# Antibody variants against a Neptunomonas Roadblock/LC7 domain-containing protein

A lysine projecting from a helix near the end of the target stood out at this site: in the starting model, antibody glutamates and aromatic side chains gathered around it. The target was a Roadblock/LC7 domain-containing protein from Neptunomonas, possibly a single domain of it, and the binder was an antibody Fv. All structures and outcomes here were computed rather than measured, so every statement about binding is a prediction from a modeled interface.

Target sequence: MSKILTKLESLAGTQCSVLYSQGQSAFSTFPVEKSRYAKLAYQAFHHIFKHAHRVNTKYDEAHLQIGNERYICFQVAQECFYISLLPPKSDINKAQKVIRGAHKVLTKLHNSTAPT

Starting design: VH: QVQLVQSGAEVKKPGASVKVSCKGSGYTDTILFMHWVRQAPGQRLEWIGEILPEAGSPYYNQKFKGRVTLTVDISASTAYMELSSLRSEDTAVYYCAREFFDPDVGSLVGVWGQGTLVTVSS VL: DVVMTQSPLSLPVTPGEPASISCRSSQSLVDRYGNTYLNWYLQKPGQSPQLLIYGASTRASGVPDRFSGSGSGTDFTLKISRVEAEDVGVYYCMQDLHNPYTFGQGTKVEIK

The two are predicted to dock like this:
């Protein structure tokens, strides 16, 4: 389904990812049994950015370590969040570099969800 | 090795429509945007729009909105641009171009089709 | 729309000499991560455009190192250290950050 996300994951060394657009999971490589964790991660990150933006609107990256897994979220646009799951002992700097370089692609994916 | 092969030249009368095809070869994964650009004789290049093959979601230069339709047939690895209500000003070479992702730099539009001449004359 | 302005529009050159082409955008072409969305294309006579430089300064695969790009923000330069006969054609700068994506007027490089 999400061949773009699969390619980004391969380059970034991430296990799976999801793009939330306008509060909806628009593109995802999370397996069905992990979809609840993706939604919980989104809700946590949305809350974090809502409060962080009261201090500085430039905060657009956050990390959550949950057990052995790291979730990284980039806020691509006001209503667009890209969340990646990194396995233990991942190269976090490599993942950040690839995902930051993908900002335009992620923005285009968000825009492709076309307003209703 | 990515190649884009476009359909042949077209001659159309004003008011007609034209549909140009762009088939990808040598690369079966169409995961990034396909772009369409035109060049009228002696004029600069002009971006028409883009389409995301995965979602089939087009995005247009506002100048062409209402006259242009971008579509993709994923199973055939072929993108289409249809331009309606043709005018003599629409005489141009029409190009498809494929967006690629470079992990060090980001996305770029790097591979272009050979171009399709569309001539609009009475 | 972002206006892309090239200078000069015509550039006659002697083979072996350097050439320089300027491009100015009406808006910044840098995103919040520092990525720059300025590209240079060469359209040789009778051919489709070919990518030379992307991200303002990165040479595309197979492009000779006599081509270099520089600049940031709104002011950009393409340089050819030693022009060869095969370098003739029209050079376009192009921005792909702001919709609609826009091209410069073109700079026609020809041998004098």

Numbering runs sequentially along each chain and follows no antibody scheme. Antibody residues are labeled heavy-chain or light-chain. Each candidate was built on, and compared with, the current lead, which at first was the starting design.

## 1. Light-chain Y33D/Y37D

Light-chain Y33D/Y37D, when placed in the current lead, seemed unfavorable to predicted binding. Both tyrosines sat in CDR-L1. Light-chain Y33 had hydrogen-bonded to target D60 and rested against target D60, R100 and H103, while light-chain Y37 had lain against target K104.

The candidate could not be placed on the target with confidence, so its new contacts were unknown. Replacing broad rings with short, charged side chains plausibly removed useful packing, but the effects of the two edits could not be separated. Neither was kept.

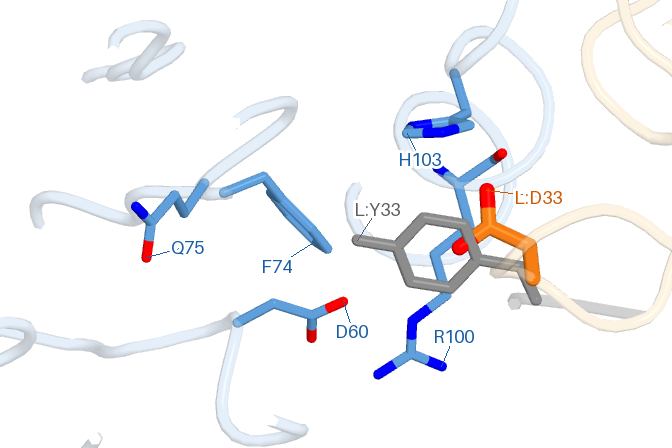
Light-chain Y33D, laid onto the earlier design's pose, is shown with the old side chain in gray, the new one in orange and target D60, F74, Q75, R100 and H103 in blue. Here and below, any dashes link polar atoms that lie close in one sampled model; only those that persist from model to model count as bonds in the text.

## 2. Light-chain Y33E

Under light-chain Y33E, predicted binding to the target was worse. No reliable pose emerged, but this single edit showed that the position mattered on its own. Glutamate lacks the ring that had met target R100 and H103, and when charged it cannot donate a hydrogen bond to target D60. It may also have been repelled by that aspartate. The starting design remained the current lead.

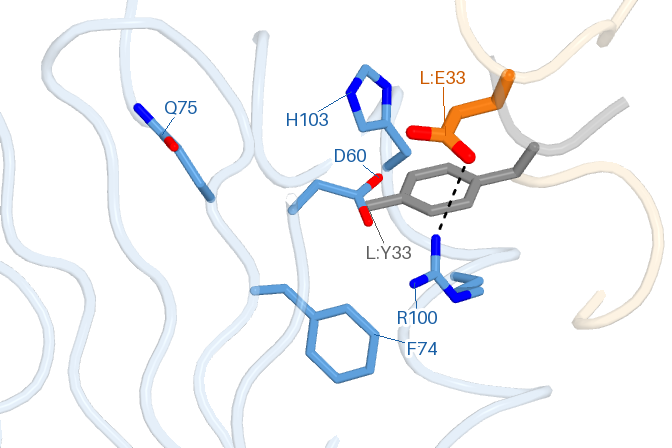
Light-chain Y33E is shown beside target D60, F74, Q75, R100 and H103.

## 3. Heavy-chain I31F with light-chain Y33D

Our calculations indicated that heavy-chain I31F with light-chain Y33D disfavored complex formation with the target. Heavy-chain I31, in CDR-H1, had made no consistent contact, whereas light-chain Y33 had engaged target D60, R100 and H103. The new complex was too uncertain to interpret. Loss of the tyrosine was the likelier cause, given candidate 2, although the added phenylalanine may have contributed. Both edits were dropped.

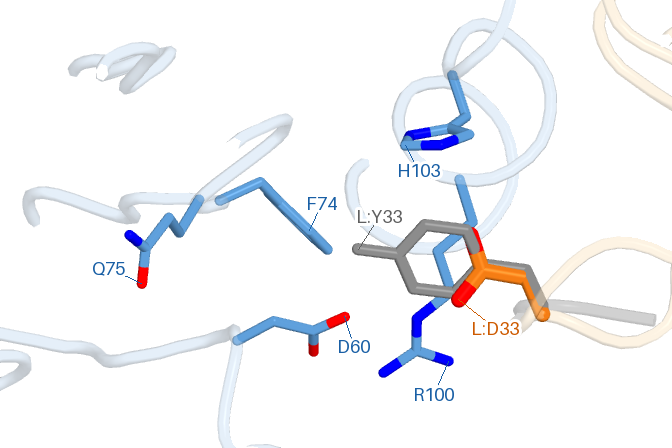
Light-chain Y33D, laid onto the earlier design's pose, is shown near target D60, F74, Q75, R100 and H103.

## 4. Heavy-chain T30D with light-chain L97F

Tighter binding to the target was computed for heavy-chain T30D with light-chain L97F. In CDR-H1, heavy-chain T30 had lacked a steady partner, and the aspartate that replaced it formed a salt bridge with K7 on the target's N-terminal helix. Light-chain position 97, in CDR-L3, made no lasting target contact as either leucine or phenylalanine.

The new charge pair was the most direct explanation, though neither edit was tested alone. Both were carried forward in the current lead.

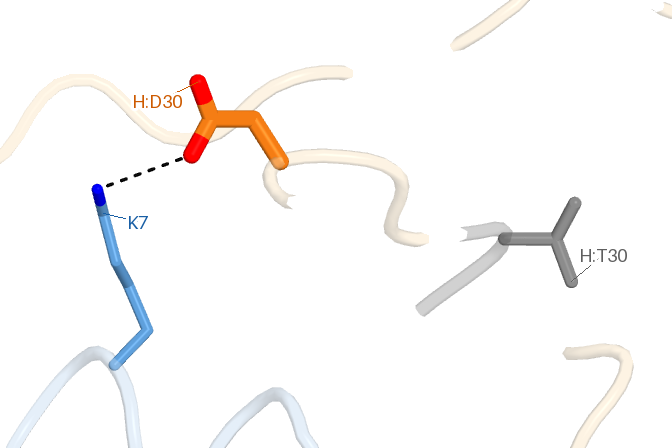
Heavy-chain T30D is shown with target K7, with the old binder laid onto the new pose.

## 5. Heavy-chain F33Y/F101L

With heavy-chain F33Y/F101L engineered in, the antibody was predicted to be a tighter partner for the target. Heavy-chain position 33, in CDR-H1, lay against target K108 with either ring. In CDR-H3, heavy-chain F101 had touched target L8, L11, A102 and V105, and the leucine instead met target K7, L8 and V105.

Elsewhere, heavy-chain D30 gained packing against target K7, heavy-chain L32 met target V105, and heavy-chain G106 formed a backbone-to-backbone hydrogen bond with target G101. A smaller nonpolar side chain may have let the loops settle against this largely hydrophobic helical surface, but the gain belonged to the pair. This candidate became the current lead.

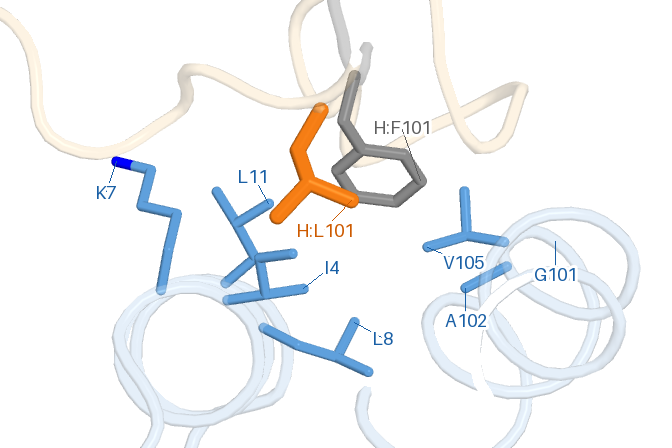
Heavy-chain F101L is shown among target I4, K7, L8, L11, G101, A102 and V105.

## 6. Heavy-chain L108Y

Placed in the current lead, heavy-chain L108Y appeared favorable to modeled binding. Neither leucine nor tyrosine at this CDR-H3 position held a steady contact with the target, and the differences arose elsewhere. Heavy-chain E50 gained packing against target K108, and heavy-chain P103 against target V98. Heavy-chain L101 exchanged target K7 and V105 for A102, while heavy-chain S57 lost its hydrogen bond to the backbone of target S112.

These mixed changes did not clearly explain the result, although an indirect effect on loop shape was possible. The edit was carried forward.

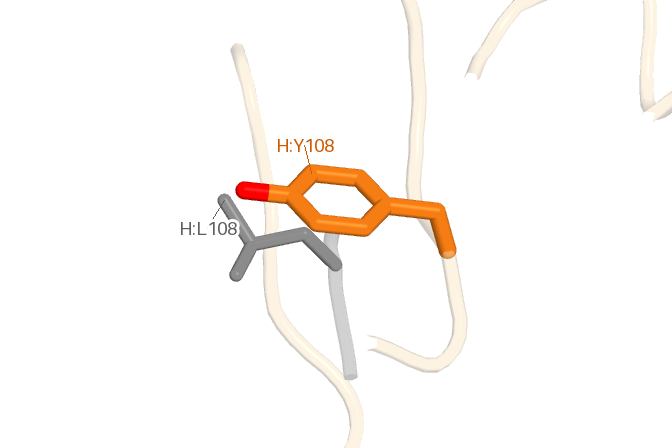
Heavy-chain L108Y is shown with no target residue near enough to be drawn.

## 7. Heavy-chain Y33F with light-chain Y33D

Under heavy-chain Y33F with light-chain Y33D, predicted binding was far worse. In the current lead, heavy-chain Y33 hydrogen-bonded to the backbone of target K108. Phenylalanine preserved the packing there but had no hydroxyl for that bond.

Light-chain D33 formed a salt bridge with target R100, yet it gave up the tyrosine's contacts with target F74 and H103 and put a negative charge beside target D60, formerly a hydrogen-bond partner. Light-chain R32 gained contacts with target D60 and H103 but lost its bond to the backbone of target V76. The new salt bridge apparently could not offset the combined losses, and neither edit was kept.

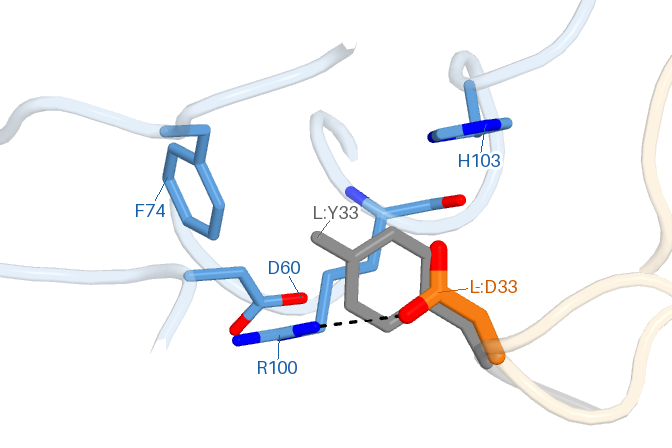
Light-chain Y33D is shown with target D60, F74, R100 and H103.

## 8. Heavy-chain I31F with light-chain Y33D

Our calculations indicated that heavy-chain I31F with light-chain Y33D, now made in the updated lead, strongly disfavored complex formation. Heavy-chain I31 had only grazed target I4, and the phenylalanine found no consistent partner.

Light-chain D33 packed against target R100 and H103, forming a salt bridge with the former and a hydrogen bond with the latter. However, it again sat close to the like-charged target D60 and no longer reached target F74. This suggested that nearby basic residues were not enough to make the site suitable for an acid. The current lead was retained.

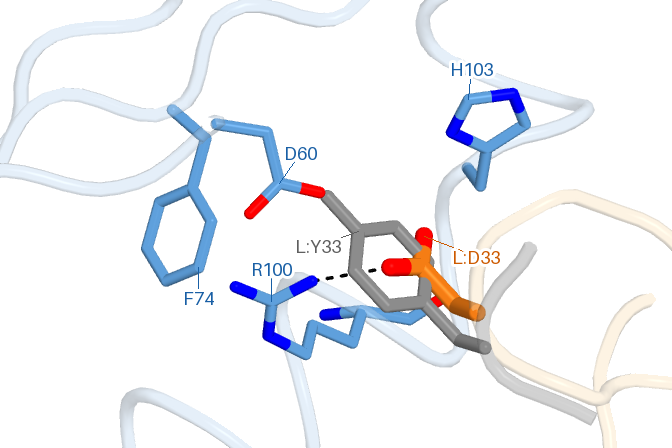
Light-chain Y33D is shown in this candidate alongside target D60, F74, R100 and H103.

## 9. Heavy-chain L101N

Much weaker binding to the target was computed for heavy-chain L101N. The leucine had rested on target A102, and the asparagine variant yielded no trustworthy pose. Because the two side chains are similar in size, polarity was the probable problem: an amide pays to shed water, and a surface rich in leucine, alanine and valine offers little in return. Leucine stayed.

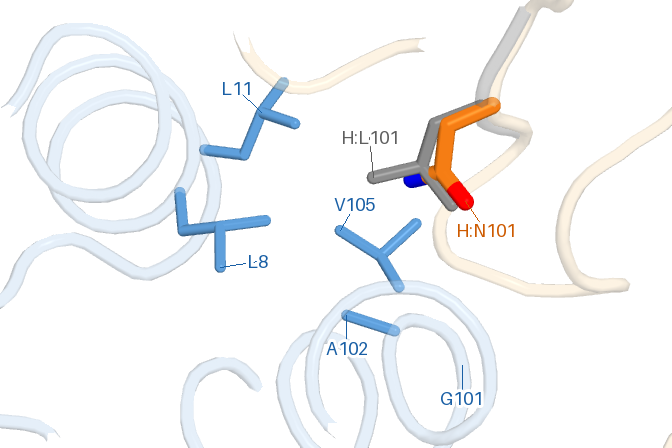
Heavy-chain L101N, laid onto the earlier design's pose, is shown with target L8, L11, G101, A102 and V105.

## 10. Heavy-chain Y33F with light-chain Y33S

With heavy-chain Y33F and light-chain Y33S built in, the antibody was expected to be a far looser partner. Heavy-chain F33 again lacked the bond to the backbone of target K108. Light-chain S33 still touched target R100 and H103, but not D60 or F74. The pose shifted, and light-chain R32 lost its salt bridge with target D60, its bond to the backbone of target V76 and its packing against target H103.

Serine is uncharged, so repulsion could not explain this case. The light-chain tyrosine's reach and ring probably mattered too, although the heavy-chain edit may have shared the cost. Both edits were discarded.

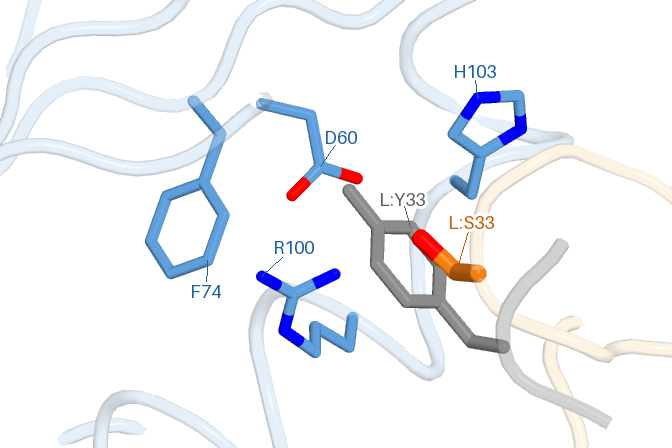
Light-chain Y33S is shown near target D60, F74, R100 and H103.

## 11. Heavy-chain Y33Q with light-chain N35H

Heavy-chain Y33Q with light-chain N35H, placed in the current lead, seemed largely inconsequential for predicted binding. Heavy-chain Q33 still lay against target K108, and light-chain H35, in CDR-L1, against target R100, but each lost its predecessor's hydrogen bond to the target backbone.

Heavy-chain I31, L52 and S57 gained contacts with target K7, L109 and S112, respectively. Meanwhile, light-chain D31 and R32 lost packing against target H103, and light-chain Y33 against target F74. The gains may have balanced the losses. The current lead did not change.

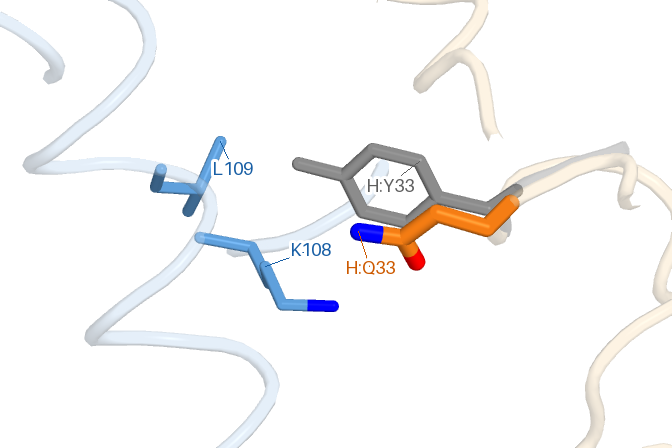
Heavy-chain Y33Q is shown beside target K108 and L109.

## 12. Heavy-chain E54L/S107W

Under heavy-chain E54L/S107W, modeled binding was far worse. Heavy-chain E54, in CDR-H2, had hydrogen-bonded to target S2 and the backbone of target K3 and I4. A carboxylate suits the start of a helix, where backbone NH groups lack partners, and leucine cannot accept such bonds. Heavy-chain S107, in CDR-H3, had hydrogen-bonded to target K104, and tryptophan may have been too bulky there.

With no dependable pose for the candidate, either explanation remained possible. Neither edit was adopted.

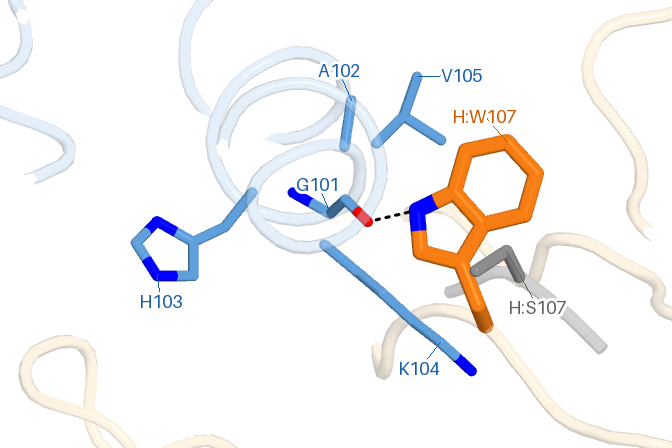
Heavy-chain S107W is shown with target G101, A102, H103, K104 and V105.

## 13. Heavy-chain H35E

Our calculations indicated that heavy-chain H35E was roughly neutral toward complex formation. The CDR-H1 histidine had only brushed target K108, whereas glutamate formed a salt bridge with it. Heavy-chain E99 also gained a salt bridge with target K104.

In the current lead, target K108 was already paired with heavy-chain E50 and E99. Another acid may therefore have cost as much in desolvation and repulsion as it returned. The edit was not carried forward.

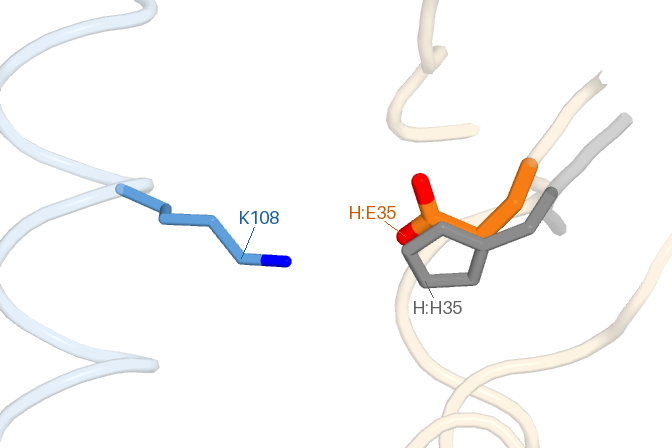
Heavy-chain H35E is shown next to target K108.

## 14. Heavy-chain D30Y/L101Y

Far weaker binding was computed for heavy-chain D30Y/L101Y. Heavy-chain Y30 lost the aspartate's salt bridge with target K7 and found no steady replacement. Heavy-chain Y101 reached further than leucine, touching target L8, L11, G101 and A102 and hydrogen-bonding to the backbone of target V98 and A102. However, heavy-chain L32 lost packing against target V105, as did heavy-chain E50 against target K108.

The missing charge pair, the burial of a hydroxyl or the displacement of neighbors could each have outweighed the added contacts. The current lead stood.

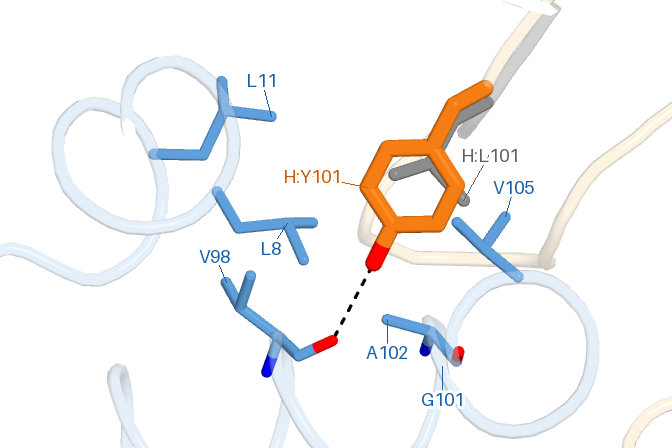
Heavy-chain L101Y is shown among target L8, L11, V98, G101, A102 and V105.

## 15. Heavy-chain I31E with light-chain R32N

With heavy-chain I31E and light-chain R32N engineered in, the antibody was predicted to be a much looser partner. Light-chain R32, in CDR-L1, had formed a salt bridge with target D60, bonded to the backbone of target Q75 and V76, and leaned on target H103. The shorter, neutral asparagine kept none of this.

Heavy-chain E31 made a backbone hydrogen bond to target K7, where isoleucine had only skimmed target I4. Heavy-chain Y33 lost its bond to the backbone of target K108, and heavy-chain E54 lost hold of target S2. Removal of the arginine was the likeliest cause, though it was not isolated. Both edits were left out.

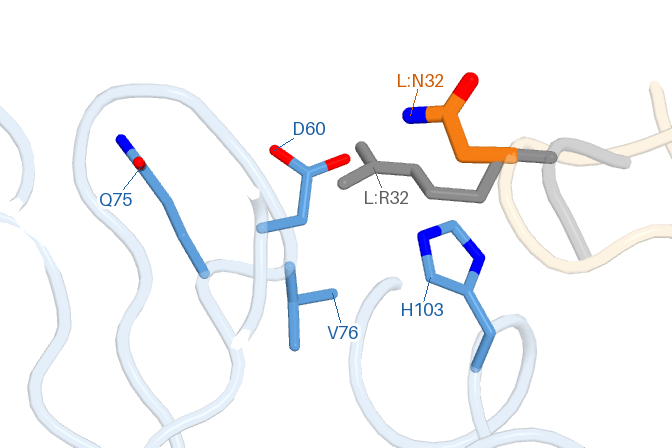
Light-chain R32N is shown with target D60, Q75, V76 and H103.

## 16. Light-chain N35L

Light-chain N35L, placed in the current lead, appeared to make little difference to predicted binding. The asparagine's hydrogen bond to the backbone of target R100 gave way to leucine packing against target G101. Heavy-chain L52 gained contact with target L109, while light-chain D31 lost contact with target H103. As in candidate 11, packing seemed able to stand in for this hydrogen bond. The edit was not kept.

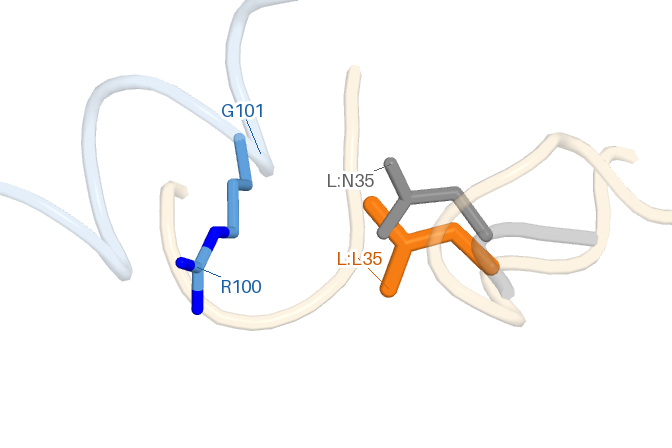
Light-chain N35L is shown beside target R100 and G101.

## The final design

Candidate 6 was the best overall, carrying heavy-chain T30D/F33Y/F101L/L108Y and light-chain L97F. Its predicted binding was far better than that of the starting design, and its interface was modeled with confidence.

Final design: VH: QVQLVQSGAEVKKPGASVKVSCKGSGYTDDILYMHWVRQAPGQRLEWIGEILPEAGSPYYNQKFKGRVTLTVDISASTAYMELSSLRSEDTAVYYCAREFLDPDVGSYVGVWGQGTLVTVSS VL: DVVMTQSPLSLPVTPGEPASISCRSSQSLVDRYGNTYLNWYLQKPGQSPQLLIYGASTRASGVPDRFSGSGSGTDFTLKISRVEAEDVGVYYCMQDFHNPYTFGQGTKVEIK

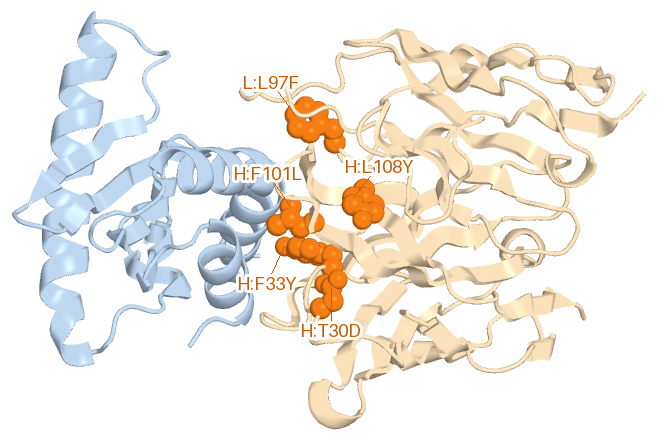
The whole final complex is shown with the target in pale blue, the binder in pale orange and the side chains that differ from the start as orange spheres.

## What this target wants from a binder

Around target D60 and H103, the predictions favored arginine at light-chain position 32 and tyrosine at light-chain position 33, both long enough to combine packing with hydrogen-bond donation. At the target's hydrophobic helical patch, they favored a nonpolar side chain at heavy-chain position 101, with leucine in the best design. Tyrosine at heavy-chain position 108 helped without a steady contact of its own.

The favored design also met the target's lysines with acids: heavy-chain D30 at target K7, heavy-chain D104 at target K97, light-chain D96 at target K104, and heavy-chain E50 and E99 at target K108. None of these pairs was tested in isolation, and a further acid at target K108 brought no clear gain. Heavy-chain position 33 and light-chain position 35 appeared more tolerant.

The predictions argued against an acid at light-chain position 33 and a polar amide at heavy-chain position 101. On the weaker evidence of paired edits, they also discouraged shortening light-chain R32 or Y33, removing the carboxylates of heavy-chain D30 or E54, and adding bulk at heavy-chain S107.